Substitutions in a minibinder against a Saccharophagus degradans regulatory protein

The target was a regulatory protein from Saccharophagus degradans, or possibly one domain of it. Its site was a broad surface of helices, strands and loops, with aromatic and aliphatic side chains set among polar and charged ones. All the structures and binding effects described here were inferred by computation, and none was observed experimentally.

Target sequence: MSNKYELVGLPSIKAAALHLTIPRSDVSEEMGPAVNAVLGAITNAGLSPVGPMFAYHLSVFDTHFDFEVGFPIADDLAPVGKVRTIDLPAVSAFKTTHIGPYTGLYEAWTAFGAEYKARYPQQTRKQLFREIYRVGPETTLNETKWETDLFIPISHS

Starting binder, 65 residues: MSDNEYEESETTPTILFRIKKGSKRKVRKVYAKWGYVKVGDDIFLVPSVTKIEEIDEDELSEDDL

Predicted complex (target, then binder):
């Protein structure tokens, strides 16, 4: 069996991020401006991202998303609007990587979620997922080379 | 509008990635619609990239920022 799905240790990561608690219907309009606000804050501080864009999911509400979107940074950033320096915690996580266009992410999450439930049926934590857009359009125009890491944290009972 | 064509890129939010090509400073404008998938009770973000443009950094306008 290939290592399509694996348990990994994730380090603590300093990041610039914007916290969104928004209706699900708003995500189409809110993500672009949020990501640009984070990137703008980093650039205006004379810094650059030191890693890929991520989404870090916090809580589930019936009608809302609750997540942080951002980029790793090497140095603390003074607050700019809603943009803050945060720490993504060190954690053990179940991991898969989707290779290719984002049109495949629906199926990737579906298969990954099913495998997670099969391997970790005792886990009850439903949030703190990470989506890390490790190689995307900022790196290459060839969408067959895009790489998106998906993480579901594994915790002790 | 005088144009009756609906350009998806005109209404689609962009992400502005600053990149360097050698000594040149470029901006990659990524037109993306963000949606989500629901797997059980969990909800995950899924982008849909519809267009990618590359421009010189000094060609950015107020409307881009």
């Amino acid at each position: 069996m290939s290592n399509k799905y694996e348990l990994v240790g994730l380090p603590s990561i300093k990041a610039a991020a914007l916290h969104l608690t928004i209706p699900r219907s708003d995500v189409s309009e809110e993500m672009g401006p949020a990501v640009n606000a984070v990137l703008g804050a980093i650039t205006n501080a004379g810094l650059s991202p030191v890693g890929p864009m991520f989404a870090y999911h916090l809580s589930v509400f019936d009608t809302h998303f609750d997540f942080e979107v951002g980029f790793p940074i090497a140095d603390d950033l003074a607050p700019v609007g809603k943009v803050r320096t945060i720490d993504l915690p060190a954690v053990s996580a179940f991991k898969t990587t989707h290779i290719g266009p984002y049109t495949g992410l629906y199926e990737a999450w579906t298969a990954f979620g099913a495998e997670y439930k099969a391997r970790y049926p005792q886990q009850t934590r439903k949030q703190l997922f990470r989506e890390i857009y490790r190689v995307g359009p900022e790196t290459t125009l060839n969408e067959t080379k895009w790489e998106t890491d998906l993480f579901i944290p594994i915790s002790h009972s | 509008m005088s144009d009756n064509e609906y350009e998806e890129s005109e209404t689609t939010p962009t992400i502005l990635f600053r990149i360097k090509k050698g000594s040149k400073r470029k901006v990659r404008k990524v037109y993306a619609k963000w949606g989500y998938v629901k797997v059980g009770d969990d909800i995950f973000l899924v982008p849909s990239v519809t267009k990618i443009e590359e421009i010189d950094e000094d060609e950015l306008s107020e409307d881009d920022l």

In the starting model, the binder met the target mainly through its second, third and fourth strands. Each variant was built on the best design so far, the incumbent, and compared with it.

Computationally, the binder carrying L16S bound less well than the incumbent, which was still the starting design. Leu16, in the binder's second strand, made a backbone hydrogen bond to the target's Asn36, and serine kept it. The contacts did not explain the loss, though leucine may have helped support the binder's own fold.

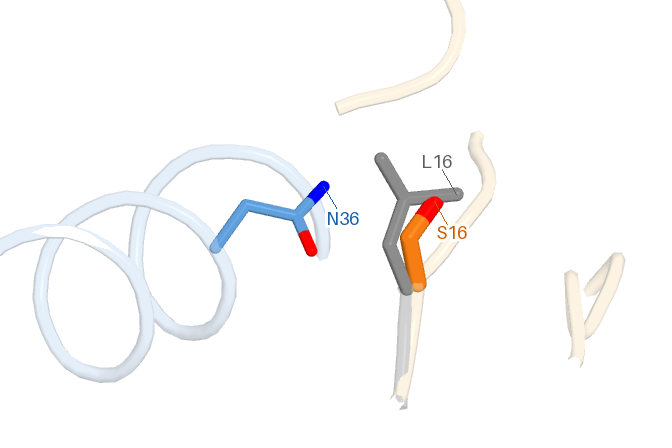
L16S beside the target's Asn36, with the old side chain in gray, the new one in orange and target residues in blue. Dashes in these pictures mark polar contacts in a single prediction; only those that persist from model to model count as bonds in the text.

Taken on its own, P47L appeared to disfavor binding in the model. Pro47, in the fourth strand, rested against the target's Tyr102 and Tyr133, as did leucine. Elsewhere, however, the binder's Trp34 lost the target's Tyr133, and its Val39 lost Trp109. Proline's compact ring may have seated the strand in a way that a longer, flexible side chain could not.

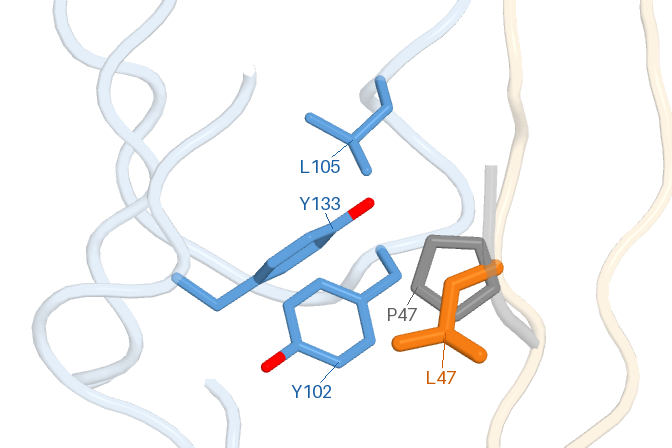
P47L with the target's Tyr102, Leu105 and Tyr133.

For the L16Q variant, the predicted binding was weaker. Glutamine preserved the backbone hydrogen bond to the target's Asn36 and added nothing through its amide. A polar side chain closer to leucine in size thus also fell short, again for no reason evident at the interface.

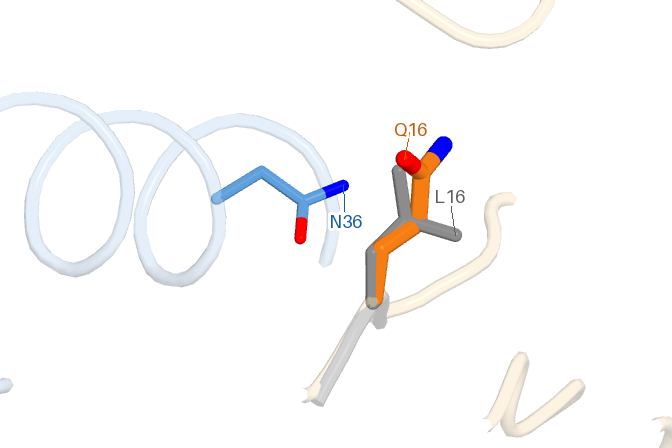
L16Q beside the target's Asn36.

Carrying L16F, the binder was predicted to bind worse than the incumbent. Phenylalanine kept the backbone bond and also leaned against the target's Asn36, but the binder's Arg28 lost its hydrogen bond to the backbone of the target's Glu138. With small, polar and aromatic replacements all worse, leucine's particular shape may have mattered more than hydrophobicity alone.

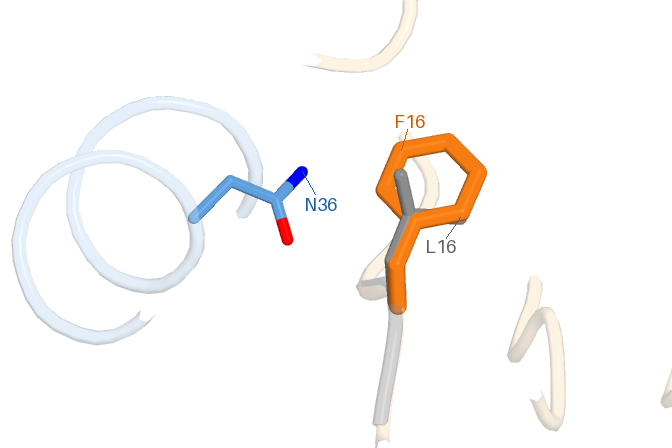
L16F beside the target's Asn36.

Computationally, F17Y+W34F+P47K compared unfavorably with the incumbent. On the binder's second strand, Tyr17 retained phenylalanine's contacts with the target's Leu39, Phe71 and Glu138. On the third, Phe34 kept tryptophan's contacts with the target's Val27, Met31 and Met53 but not Tyr133. Lys47 lay against the same tyrosines as proline, while the binder's Leu45 lost the target's His57 and its backbone bond to Glu131. A charge among aromatic rings could have been costly, but no single substitution could be blamed.

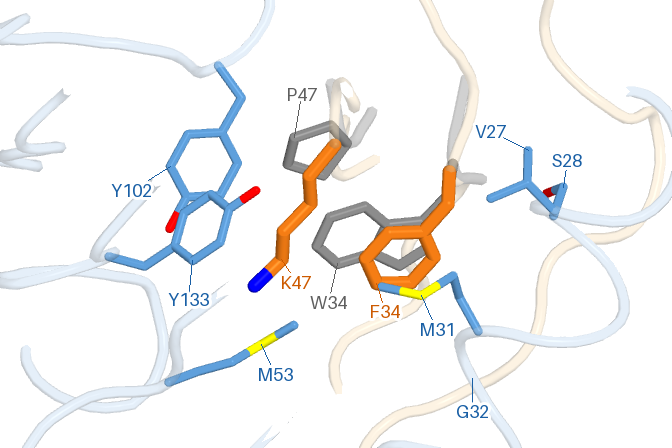
W34F and P47K with target residues including Val27, Met31, Met53, Tyr102 and Tyr133.

Taken together, P13S+W34F+S48E appeared to favor binding in the model, and this variant became the incumbent. Pro13, in the binder's second strand, had only grazed the target helix around Ser28 and Gly32, whereas serine hydrogen-bonded to the backbone of Ser28. Phe34 gave up the target's Met53 and Tyr133, kept Val27 and Met31, and lay against Ser28, still bonding to it through the backbone. Neither serine nor glutamate at binder position 48 made a steady contact.

The binder's Thr11 also engaged the target's Ser28 and Glu29, and its Lys38 formed a salt bridge with Asp62, although Leu45 lost the target's His57. Closer polar pairing along the helix was a plausible source of the gain, but the credit belonged to the set, especially as W34F had also appeared in a losing combination.

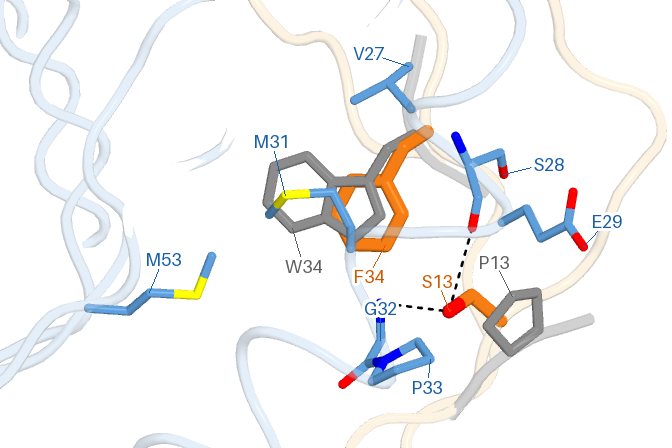
W34F and P13S with target residues including Val27, Ser28, Met31 and Gly32.

For the E5G variant, predicted binding was about the same, and the substitution was not kept. Glu5, in the binder's first strand, had formed a salt bridge with the target's Arg24, while glycine made no lasting contact. The binder's Ile43 also lost the target's Asp62 and His64, and Leu45 regained His57. The salt bridge seemed to be worth little overall, as is common when an ion pair competes with water.

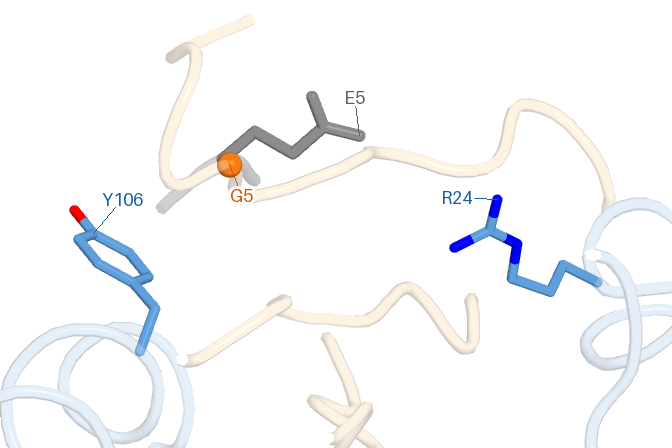
E5G with the target's Arg24 and Tyr106.

Carrying I43L, the binder was predicted to bind better, and it became the incumbent. In the fourth strand, leucine touched the same target residues as isoleucine: Arg24, Asp62, His64 and Phe65. The binder's Lys38 also settled against the target's Asp62. Since the partners at position 43 were unchanged, the gain may have come from fit, with the branch moved one carbon farther from the backbone.

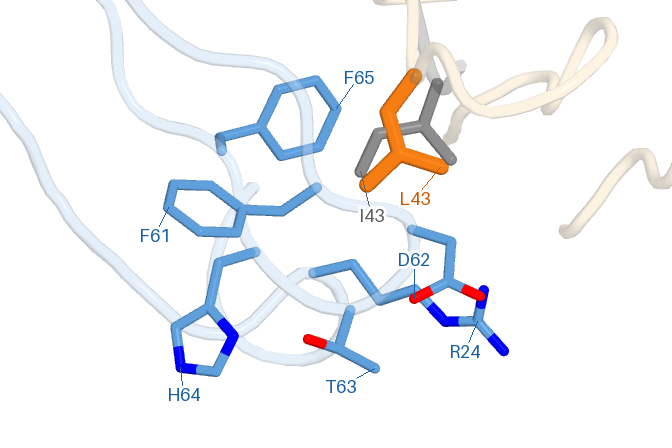
I43L with target residues including Arg24, Asp62, His64 and Phe65.

Computationally, the binder carrying I15S bound far less well than the incumbent. Ile15, in the second strand, had made a hydrophobic contact with the target's Val35, whereas serine only brushed Val35 and Asn36. Nearby, the binder's Thr11 lost its packing against the target's Ser28 and Glu29, and Ser13 lost a hydrogen bond to the backbone of Gly32. Isoleucine probably anchored this whole stretch against the helix.

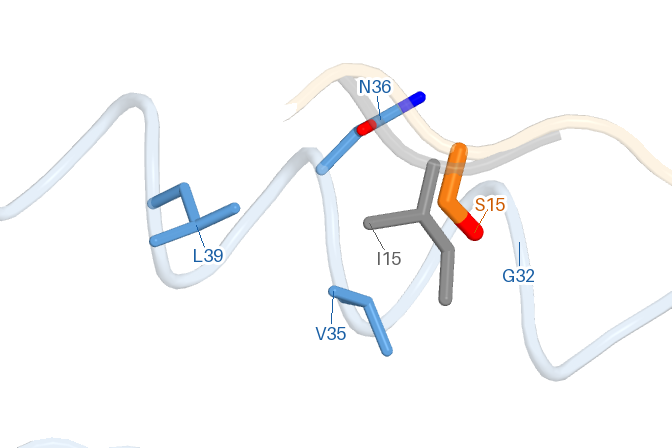
I15S with the target's Gly32, Val35, Asn36 and Leu39.

Tried on the current incumbent, P47L appeared to disfavor binding in the model. Leucine again reached the target's Tyr102 and Tyr133, and the binder gained contacts with Thr103 and Trp146. But its Ser9 and Thr11 lost hydrogen bonds to the target's Ser28, and Ser13 lost its bond to Gly32. Losses away from the substitution in both backgrounds suggested that proline helped set the binder's overall position.

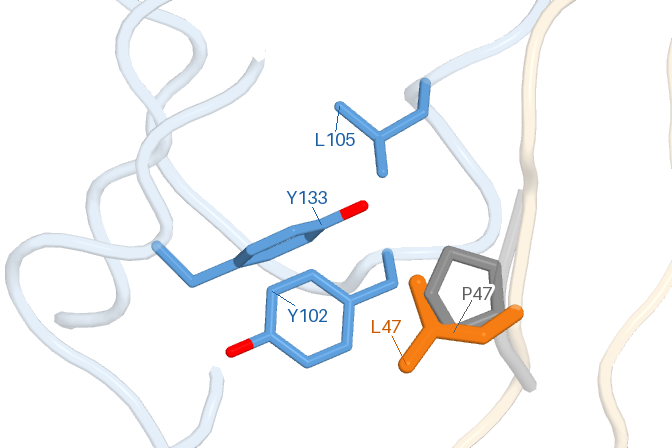
P47L in the updated binder, with the target's Tyr102, Leu105 and Tyr133.

For the R28Q variant, the predicted binding was much weaker. Arg28, in the binder's third strand, had hydrogen-bonded to the backbone of the target's Pro137 and Glu138 and lain along Glu138 and Leu141. Glutamine kept only the contact with Glu138, and the binder's Thr11 and Ser13 lost their bonds to the target's Ser28. Arginine's reach and its guanidinium group, well suited to backbone carbonyls, were probably what secured this loop.

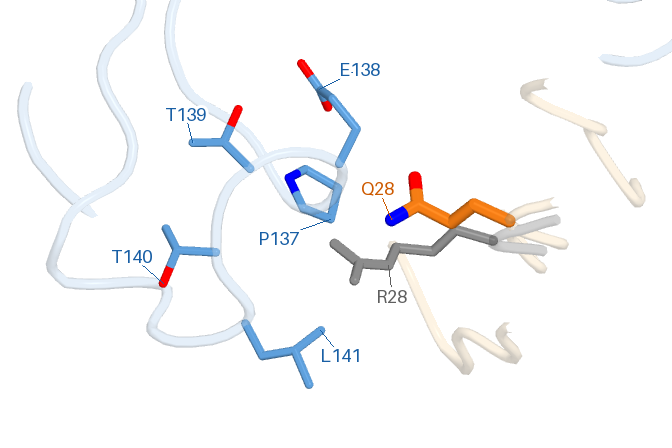
R28Q with the target loop from Pro137 to Leu141.

Carrying L45F, the binder was predicted to bind much like the incumbent, which stayed in place. Leu45, in the fourth strand, sat against the target's Met31, Phe65 and Phe67. Phenylalanine extended that contact to Val27, Ala55 and His57, but the backbone hydrogen bond to the target's Glu131 disappeared, as did the contact between the binder's Pro47 and the target's Tyr133. Fuller packing may simply have offset those losses.

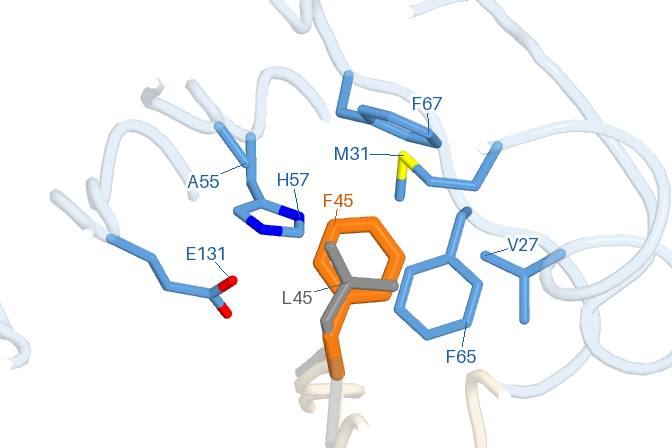
L45F with the target's Val27, Met31, Ala55, His57, Phe65, Phe67 and Glu131.

Computationally, the binder carrying S13D compared very unfavorably with the incumbent. Ser13 had hydrogen-bonded to the backbone of the target's Ser28 and Gly32, whereas aspartate merely rested against Gly32. The binder's Ser9 and Thr11 also lost their bonds to Ser28. A hydroxyl can donate to a backbone carbonyl and a carboxylate cannot, which likely explained the drop, and the target's nearby Glu29 may have added repulsion.

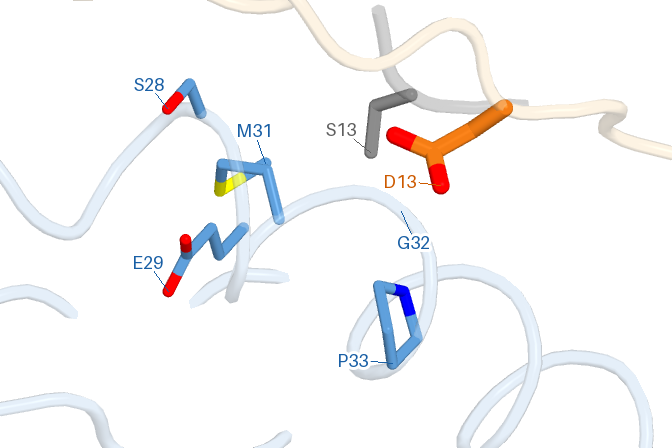
S13D with the target's Ser28, Glu29, Met31, Gly32 and Pro33.

Taken together, F34D+K38F+I52V appeared to disfavor binding strongly in the model. The binder's Asp34 stayed beside the target's Val27 and Met31 but lost phenylalanine's packing and backbone bond with Ser28. Phe38, also in the third strand, kept lysine's contact with the target's Asp62 and added Arg24, while Val52, in the fourth, kept Leu141 but no longer reached Pro137. Placing a carboxylate against hydrophobic side chains was a likely cost, though the effects could not be separated.

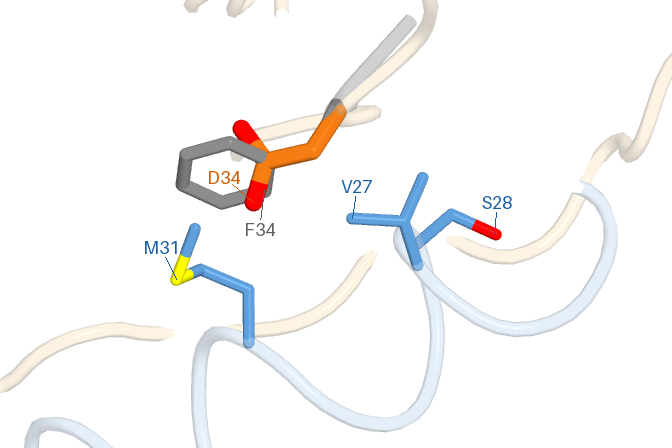
F34D with the target's Val27, Ser28 and Met31.

For the V37A variant, the predicted binding was stronger, and it became the incumbent. Val37, in the third strand, had touched the target's Tyr106 and Trp109. Alanine kept only Tyr106, which the binder's Asn4 now contacted as well. The smaller side chain may have relieved crowding against these rings, although the contacts alone did not establish that.

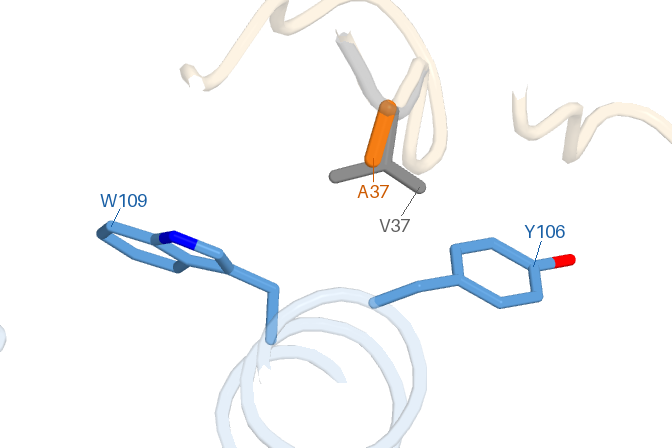
V37A with the target's Tyr106 and Trp109.

Carrying L43F, the binder was predicted to bind like the incumbent, so leucine stayed. Phenylalanine retained the target's Arg24 and Phe65 but gave up Phe61, Asp62 and His64. The binder also lost the Glu5 salt bridge and Tyr36 hydrogen bond to the target's Arg24. The ring may have compensated through its broad face, but the contacts did not show why these losses cost so little.

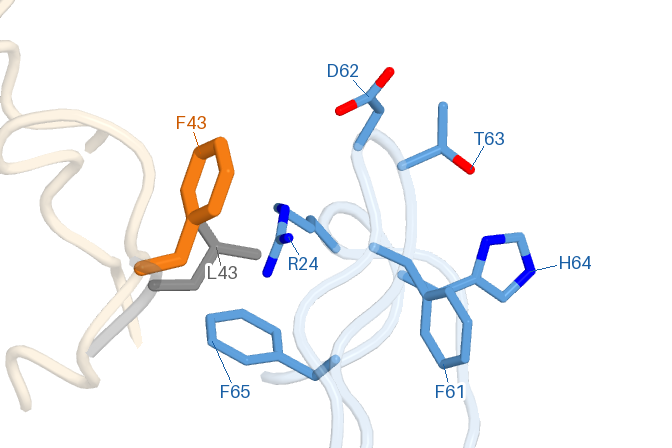
L43F with the target's Arg24 and the stretch from Phe61 to Phe65.

Computationally, the binder carrying D41G bound comparably to the incumbent, and the substitution was not kept. In the loop between the third and fourth strands, aspartate and glycine alike only skimmed the target's Val60, Phe61 and Asp62. The binder's Lys38 gained a salt bridge with Asp62, while Val39 lost the target's Thr110. The aspartate seemed to contribute little.

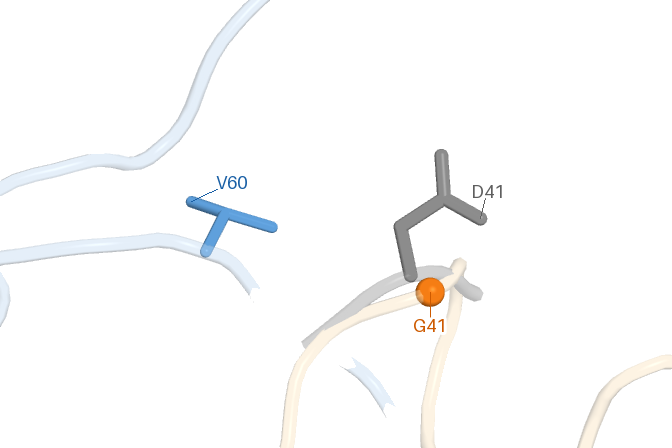
D41G beside the target's Val60.

The best design overall carried P13S+W34F+V37A+I43L+S48E. It was predicted to bind far better than the starting design, and its interface was modelled with confidence.

Final binder: MSDNEYEESETTSTILFRIKKGSKRKVRKVYAKFGYAKVGDDLFLVPEVTKIEEIDEDELSEDDL

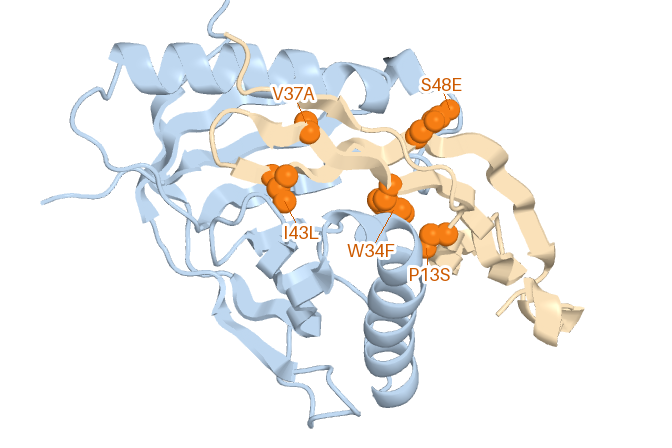
The final complex, with the target in pale blue, the binder in pale orange and the side chains that differ from the start as orange spheres.

The predictions favored a binder that held the target's helix from Val27 to Asn36 and its loop from Pro137 to Leu141 at the same time. Along the helix, they favored a small hydrogen-bond donor, serine, at binder position 13, a hydrophobic isoleucine at 15 and leucine at 16. An aromatic residue at 34 suited the target's Val27 and Met31, though that position was only changed in combinations. The loop called for arginine at binder position 28, long enough to bond to its backbone.

On the rest of the site, fit seemed to count for more than bulk. The models preferred proline at binder position 47 against the target's Tyr102 and Tyr133, alanine over valine at 37 against Tyr106, and leucine over isoleucine at 43 near Arg24 and Phe65. Phenylalanine was tolerated at 43 and 45 without benefit, and the binder's Glu5 and Asp41 were each dispensable. Above all, the predictions argued against aspartate at 13, a small polar residue at 15 and a shorter, neutral one at 28, with plain but smaller penalties for replacing Leu16 or Pro47.